Engineer: How does a small protein hold a site that mixes strand backbone, which needs hydrogen-bond partners, with hydrophobic side chains, which need covering? The target is a peptidase M10 metallopeptidase domain-containing protein from Bacteroidota, possibly just one domain, and the binder has 63 residues.

Target: MVSRKDSAGKESGNTRSLVNETDYGADGSSELATKAASNIQSQWNAANGKTTIDDVEYSVSFVVTGIFDNSITADDIKNNTDIKNNYIKFTKSRIDVSYMDGVGSNTGEFLIKNVNDAKITTETHEFGHGYGLAHPTDTDLRGKGQPGIMYPRGTLVDAKYTYYPKKGNSAVDPTTGARSNTINPVYRKVTQQDINNLGLDKIKYDPNTGTGQLGKLSNIKH

Starting binder: MSEEELRRFAGPGSPVAPFQAEIELPLTEESREKLREANGGKEPPPRFYLRATVSASSPPSDR

Predicted structure:
Amino acid sequence: MVSRKDSAGKESGNTRSLVNETDYGADGSSELATKAASNIQSQWNAANGKTTIDDVEYSVSFVVTGIFDNSITADDIKNNTDIKNNYIKFTKSRIDVSYMDGVGSNTGEFLIKNVNDAKITTETHEFGHGYGLAHPTDTDLRGKGQPGIMYPRGTLVDAKYTYYPKKGNSAVDPTTGARSNTINPVYRKVTQQDINNLGLDKIKYDPNTGTGQLGKLSNIKH
Amino acid sequence: MSEEELRRFAGPGSPVAPFQAEIELPLTEESREKLREANGGKEPPPRFYLRATVSASSPPSDR
Repeated sequence: MVSRKDSAGKESGNTRSLVNETDYGADGSSELATKAASNIQSQWNAANGKTTIDDVEYSVSFVVTGIFDNSITADDIKNNTDIKNNYIKFTKSRIDVSYMDGVGSNTGEFLIKNVNDAKITTETHEFGHGYGLAHPTDTDLRGKGQPGIMYPRGTLVDAKYTYYPKKGNSAVDPTTGARSNTINPVYRKVTQQDINNLGLDKIKYDPNTGTGQLGKLSNIKH
Repeated sequence: MSEEELRRFAGPGSPVAPFQAEIELPLTEESREKLREANGGKEPPPRFYLRATVSASSPPSDR
């Protein structure tokens, strides 16, 4: 038995058994890591973001590289001092939704089904948490157009952005549990507002190298 | 994660993929041209070529 943060994982006793290897990320691969990184990079770059820093306008270009390494231990993650590292587990398993462990966190877990569908935006949304973004506080976008990437499941949206555009507002699909008037994650996009929210203009850049640091370690578990 | 949760997350037989993330900030063409004009027609100095490293570090030791 394994506890998961986003699972409905009610422990059915005191068991400590792991799920089988396929459920616990044994299915990870270099191909999956590369595909997830490519999808996240492509979806963030599709915003064609801009930012202005000290009166100079810049384009915003995301670079994401996925490296599969099945030798990573808990101590490696706990002791990590390389600011570039984020640790993602791949799973077929009992989590219902891909997640990062918190805003600014460097750990998370991705559903393989979502990684294999390049139209799914869940991993890109979760990487936004890794960049330091939170969910917006007002999650009713009816009449307000294109949902940004950080809007969570359950956000009310115009019909063209829903799971069930032909159903009325507030219905819950008894088969899937999805509300008929809520966002289908495939229709979220990274917007310029998402880029603005990163705060790239508020980072202190080294005047000799031009390098700055985005986000902080959010280590809800560290 | 608690230490126990972290050991289950990363333990033997539970492979983990490190992701490295960076944000490059290329000058827009308009900005590049304005800076070239201000620099006698030469390319802008390196300090105008910004990048942001996405942070991922553990708490410092005595960790």

Analyst: The binder threads a long strand between target strands and adds a shorter one, with helices and loops alongside. All structures and binding effects here are computed, not observed.

Engineer: Binder loop residue L50 touches target I53, Y58, Y205 and G210. How does L50I rank against the reference, our best design so far?

Analyst: Below it, by prediction. The pose shifts, and isoleucine keeps Y58 and Y205 but loses I53 and G210. Branching next to the backbone probably fits less well here.

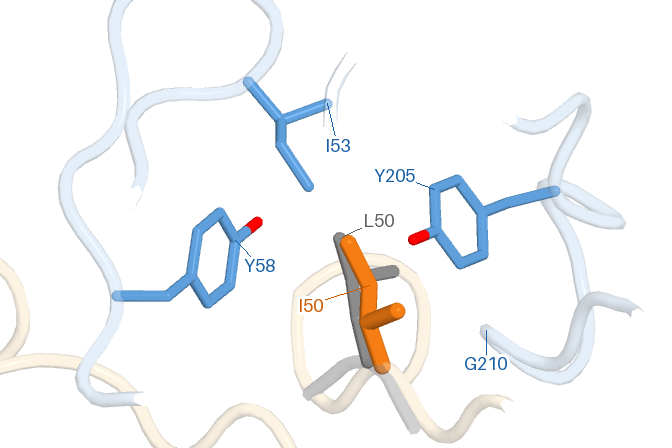
L50I near target I53, Y58, Y205 and G210, with the old side chain gray, the new one orange and target residues blue. Each close-up shows one of several predicted models, with close polar atoms joined by dashes; the text goes by what most predictions agree on, which may be fewer bonds.

Engineer: P18, in the long strand, pairs with target I67 and rests against I67, D69 and Y87. Would P18I bind better or worse?

Analyst: Better, in the model, so this mutant becomes the reference. Isoleucine keeps the pairing and packs against target I72, N85 and Y87. It likely suits a strand better than proline, while offering more hydrophobic surface.

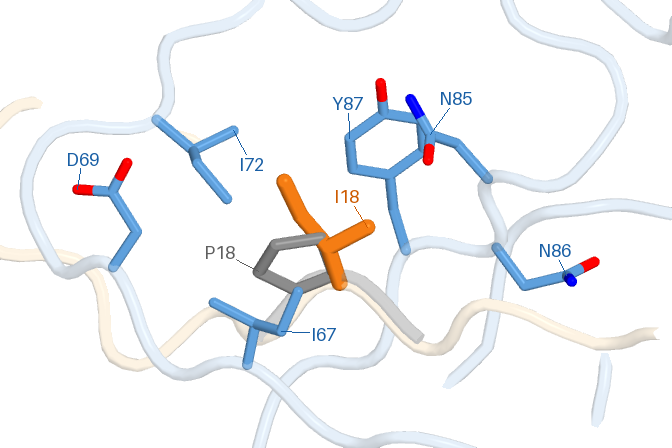
P18I with target I67, D69, I72, N85 and Y87.

Engineer: Binder A21 touches target Y131, while binder S55 hydrogen-bonds to the backbone of I83 and L214 and contacts K216. What do A21T and S55L do to the bound state?

Analyst: They are predicted to stabilise it, and both join the reference. T21 hydrogen-bonds to target Y131 and the V63 backbone while packing against V64, F127 and Y131. L55 keeps the L214 pairing and covers target I83 and Q213. Threonine seems suited to its partly polar niche, but either substitution could supply the gain.

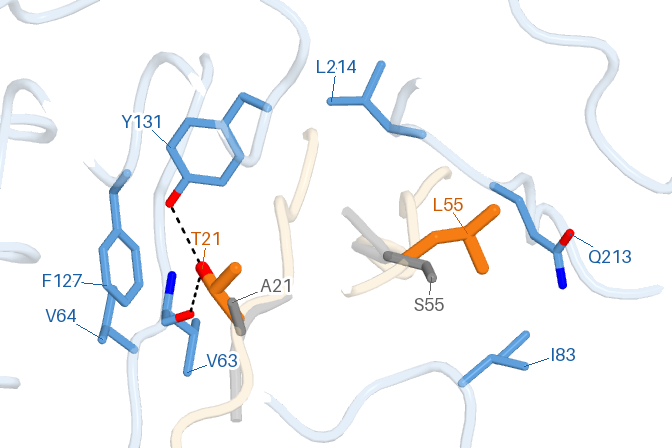
A21T and S55L with target V63, V64, I83, F127, Y131 and Q213.

Engineer: In the binder's loops, P26 pairs with and rests on target S59, and S58 pairs with G104. Where does P26I with S58N rank?

Analyst: Level with the reference in predicted binding, so neither is kept. I26 retains the pairing and leans on target S61, while N58 only grazes the target around N106. Both may be neutral, or their effects may cancel.

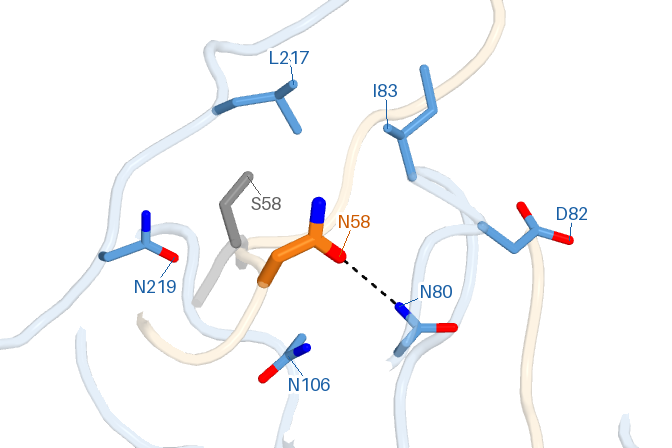
S58N with target N106, L217 and N219.

Engineer: Would P26A, replacing that same ring against target S59, help or hurt binding?

Analyst: It is expected to hurt. Alanine keeps the backbone bond but loses the packing, which suggests that pairing alone is not enough here.

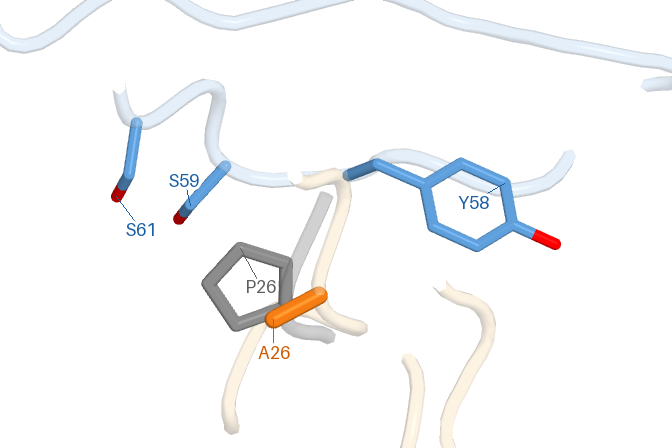
P26A with target Y58, S59 and S61.

Engineer: A52, in the short strand, only brushes target I203, G212 and L214. How does A52V affect the bound state?

Analyst: The model has it greatly destabilised. Valine merely grazes L214, and binder L50 loses contact with target Y58. The local contacts don't explain so large a drop, though extra bulk may disturb how the strand sits.

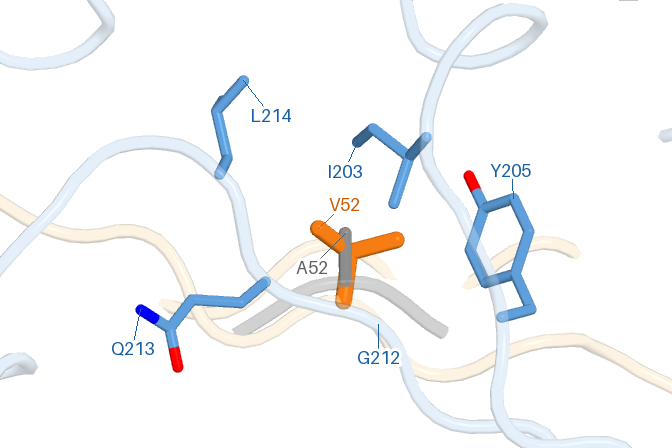
A52V with target I203, G212 and L214.

Engineer: Binder F9, in the first helix, lies against target I77, Y87, K89, T107 and G108. Binder T28 pairs with target E57 and touches K50 and Y58. How does F9Y with T28H rank?

Analyst: Far below the reference, with no reliable predicted pose and so no contacts to read. Burying a hydroxyl or fitting a larger ring could be costly, but neither can be singled out.

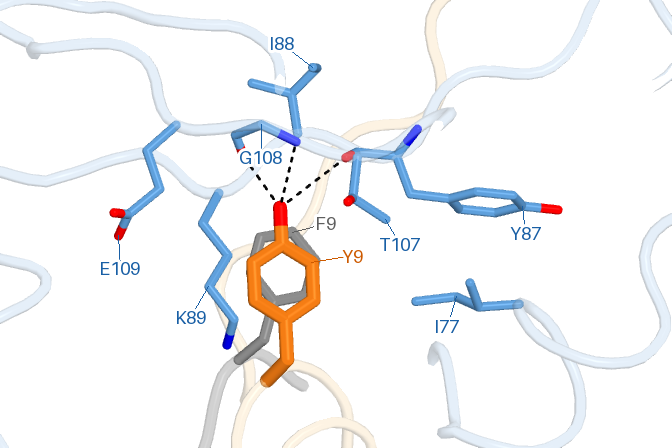
F9Y with target I77, Y87, K89, T107 and G108.

Engineer: Binder loop residue L27 leans on target Y58. Is binding better or worse after L27F?

Analyst: Much worse, the prediction says. The ring keeps Y58 and reaches target V56, but binder F48 and T53 lose hydrogen bonds to target Y58 and G212. Accommodating it may strain the rest of the interface.

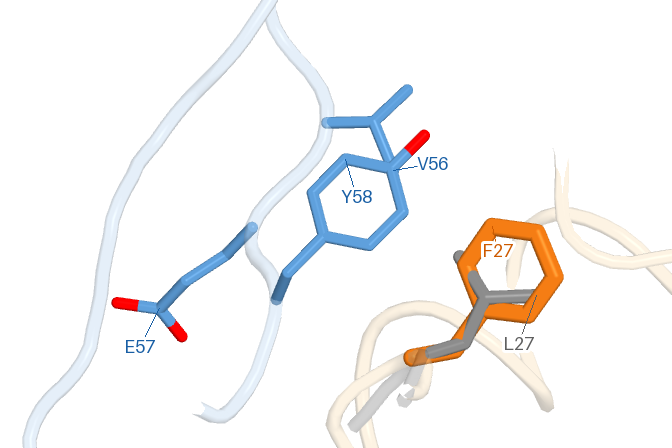
L27F with target V56, E57 and Y58.

Engineer: In this reference, L50 contacts target Y58, Y205 and G210. What is the impact of L50W on the complex?

Analyst: It is predicted to be destabilised. Tryptophan keeps those partners and even hydrogen-bonds to Y58, so the contacts don't account for the loss. Leucine's size and shape may simply fit better.

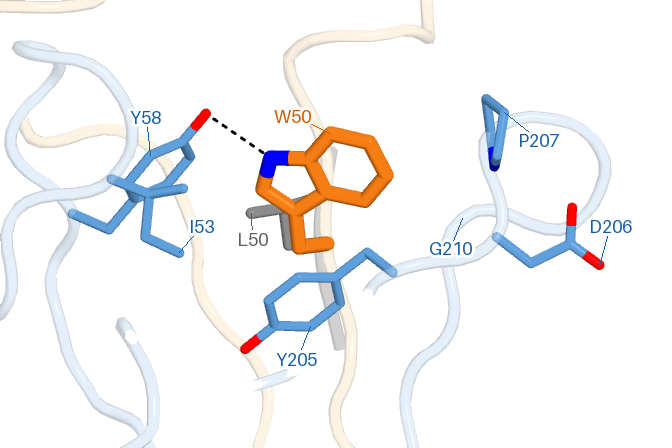
L50W with target Y58, Y205 and G210.

Engineer: Binder E24 pairs with target S61 and touches V63, while binder L25 sits against Y58, V60 and Y205. Where does E24W with L25I stand?

Analyst: Far below the reference, as computed. W24 keeps the same partners, but I25 trades V60 and Y205 for target T51 and L200. The pose moves and binder P26 unpairs from target S59. Altered branching is a plausible cause, though the tryptophan could contribute.

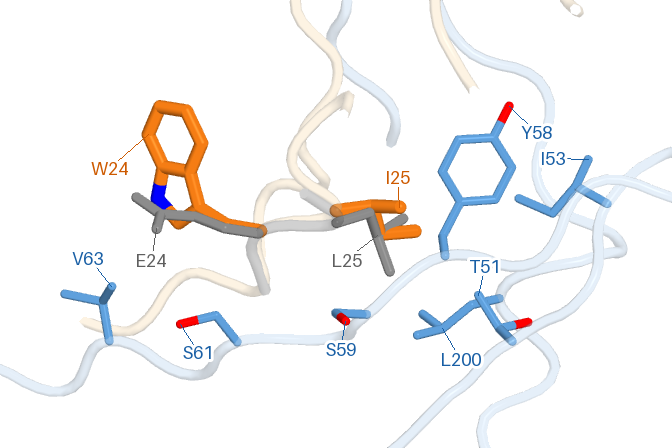
E24W and L25I with target T51, Y58, S61, V63 and L200.

Engineer: Binder E3 forms a salt bridge with target K78, and binder S57 hydrogen-bonds to the target's S105 backbone. Would E3D with S57N bind better or worse?

Analyst: Neither; predicted binding is similar, and the reference stays. Aspartate preserves the charge and the bridge, while N57 only skims the target near S105. The serine's bond appears dispensable.

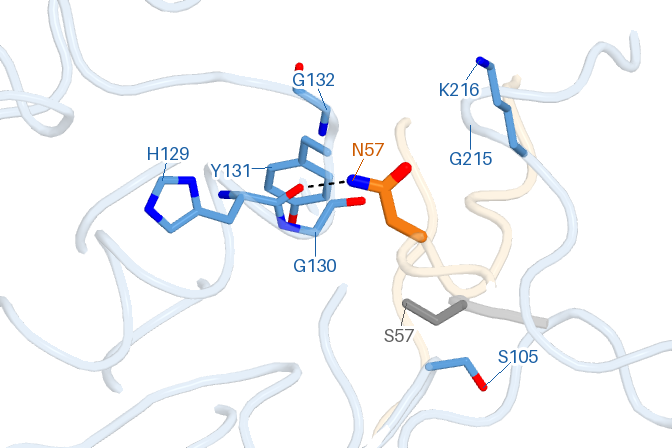
S57N with target S105, H129, G130 and K216.

Engineer: Binder loop residue P15 touches target F68 and K89 and pairs with F90, while P26 rests on target S59. How do P15I and P26Y affect the bound state?

Analyst: They strongly destabilise it in the model. I15 reaches additional target residues, including N20, E21 and Y24, and Y26 meets target S61. However, the binder shifts and its F9 loses a backbone bond to K89. Either bulkier residue, or the loss of proline's rigidity, may be responsible.

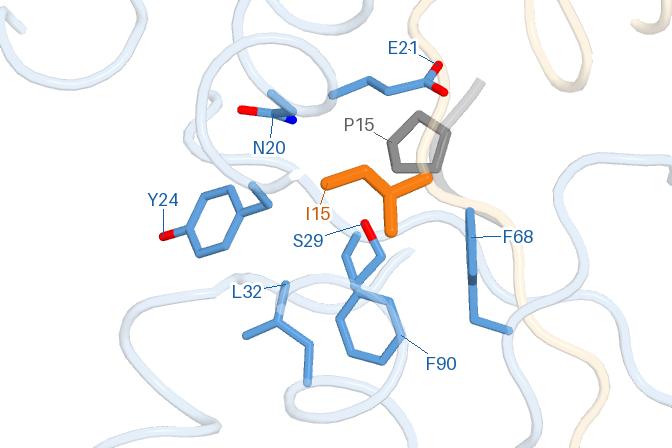
P15I with target N20, E21, Y24, F68 and F90.

Engineer: R51, in the short strand, pairs with target G210 and G212 and lies against T211. How does R51E rank?

Analyst: Below the reference in predicted binding. Glutamate loses the pairing and hardly reaches G210 and T211. Arginine shows no salt bridge here, so the cost probably lies in how the strand is seated.

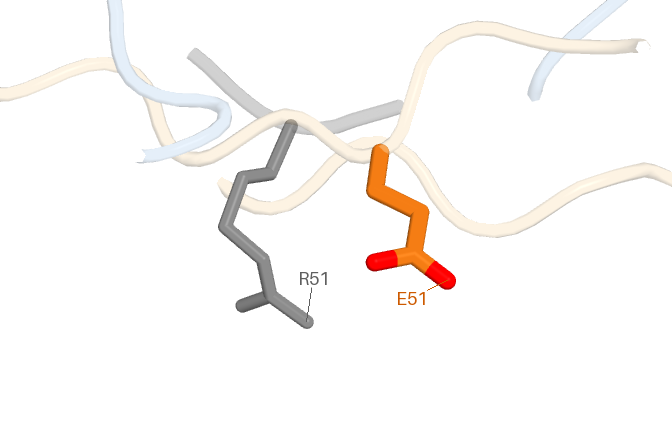
R51E, with the old binder laid onto the new pose and no target residue near enough to draw.

Engineer: Would L50V, at the position touching target Y58, Y205 and G210, strengthen or weaken binding?

Analyst: Weaken it, by prediction. Valine retains only Y205, presumably for lack of reach. With isoleucine and tryptophan also behind leucine, hydrophobicity alone seems insufficient.

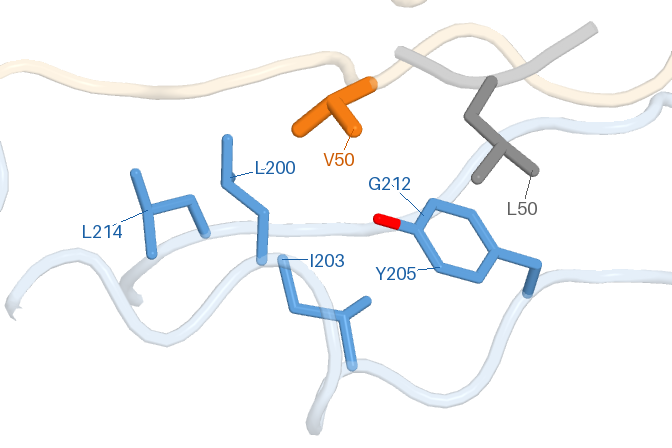
L50V near target L200, I203 and Y205, with the old binder laid onto the new pose.

Engineer: Binder F19 nestles among target A33, A36, A37, G66, I88, F90, F110 and F127. Binder Q20 hydrogen-bonds to target D82 and N85 and touches K84. What do F19G and Q20N do to the complex?

Analyst: The computed complex is far less stable. Both positions keep only their backbone pairing, to target N86 and T65, and the pose shifts. Emptying a hydrophobic pocket is the likely cost, although the shorter amide also loses its partners.

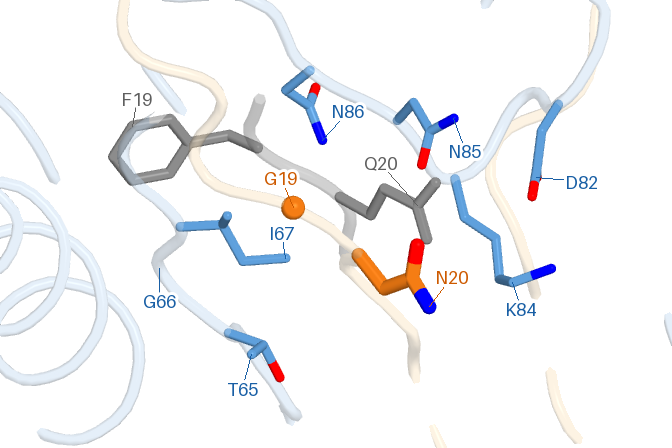
F19G and Q20N with target T65, D82, K84, N85 and N86.

Engineer: Binder T21 hydrogen-bonds to target V63 and Y131, and L27 touches target Y58. Where does T21L with L27W rank?

Analyst: Far below the reference, in the prediction. L21 still packs but loses threonine's hydrogen bonds, W27 still meets only Y58, and the pose moves. Lost polarity, added bulk or both could explain it.

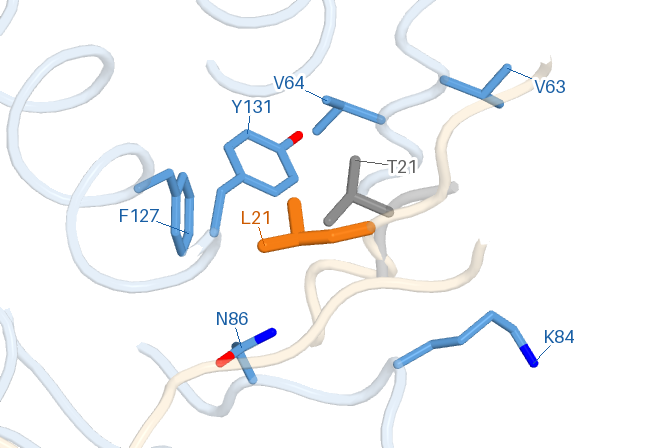
T21L with target V63, V64, K84, F127 and Y131.

Engineer: Binder loop residue F48 touches target V56 and makes a backbone hydrogen bond to Y58. Would F48L bind better or worse?

Analyst: Worse, according to the model. Leucine settles against target Y58 and G210, giving up V56 and the hydrogen bond. The ring may help position this loop.

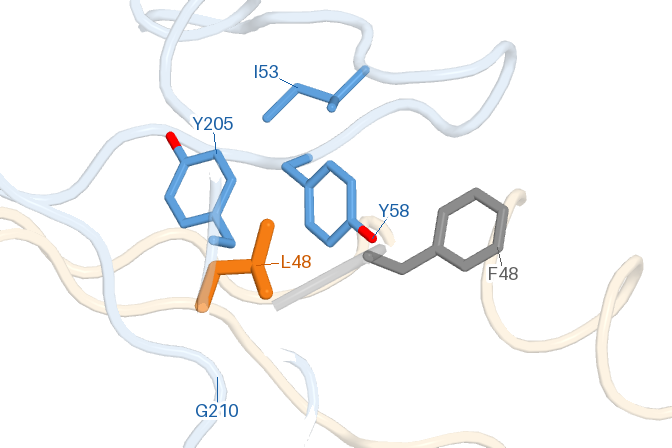
F48L near target Y58 and G210, with the old binder laid onto the new pose.

Engineer: Binder I23 packs among target F62, Y131 and L200, and S31, in the binder's second helix, hydrogen-bonds to the target's E57 backbone. How does the bound state respond to I23S with S31K?

Analyst: It is predicted to be severely destabilised, and no trustworthy pose emerges. Serine would cover that hydrophobic patch poorly, but lysine may contribute too.

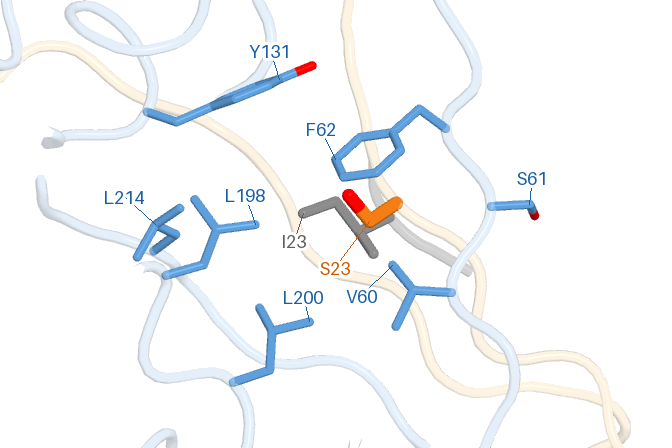
I23S with target F62, Y131 and L200.

Engineer: Which design comes out best overall?

Analyst: The mutant carrying P18I, A21T and S55L, which has a confidently modelled interface and is predicted to bind far better than the start.

Its sequence: MSEEELRRFAGPGSPVAIFQTEIELPLTEESREKLREANGGKEPPPRFYLRATVLASSPPSDR

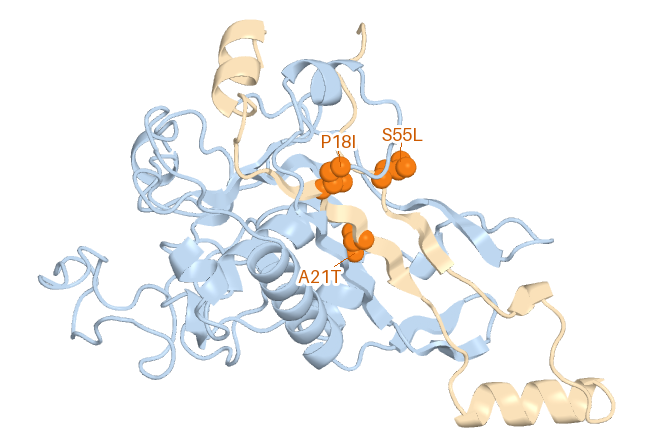
The final complex, with the target pale blue, the binder pale orange and the substituted side chains as orange spheres.

Engineer: What does this target want from a binder?

Analyst: The predictions favour backbone pairing along binder positions 16 to 28 and 51 to 56, supported by closely fitted side chains. On the long strand, that means isoleucine at 18 and, judging from paired substitutions, an aromatic ring at 19, a long amide at 20, a small hydrogen-bonding residue at 21 and a hydrophobe at 23. The best design also has phenylalanine at 9 and leucine at 25 and 55, though their separate contributions are unknown.

Around target Y58, the predictions favour binder L27, F48 and L50, and on the short strand R51 and A52. Binder positions 3, 57 and 58 appear more tolerant. What to avoid is trimming 26 to alanine, enlarging 27 or 52, reshaping 50, or gaining side-chain contacts at the expense of the existing backbone pairing.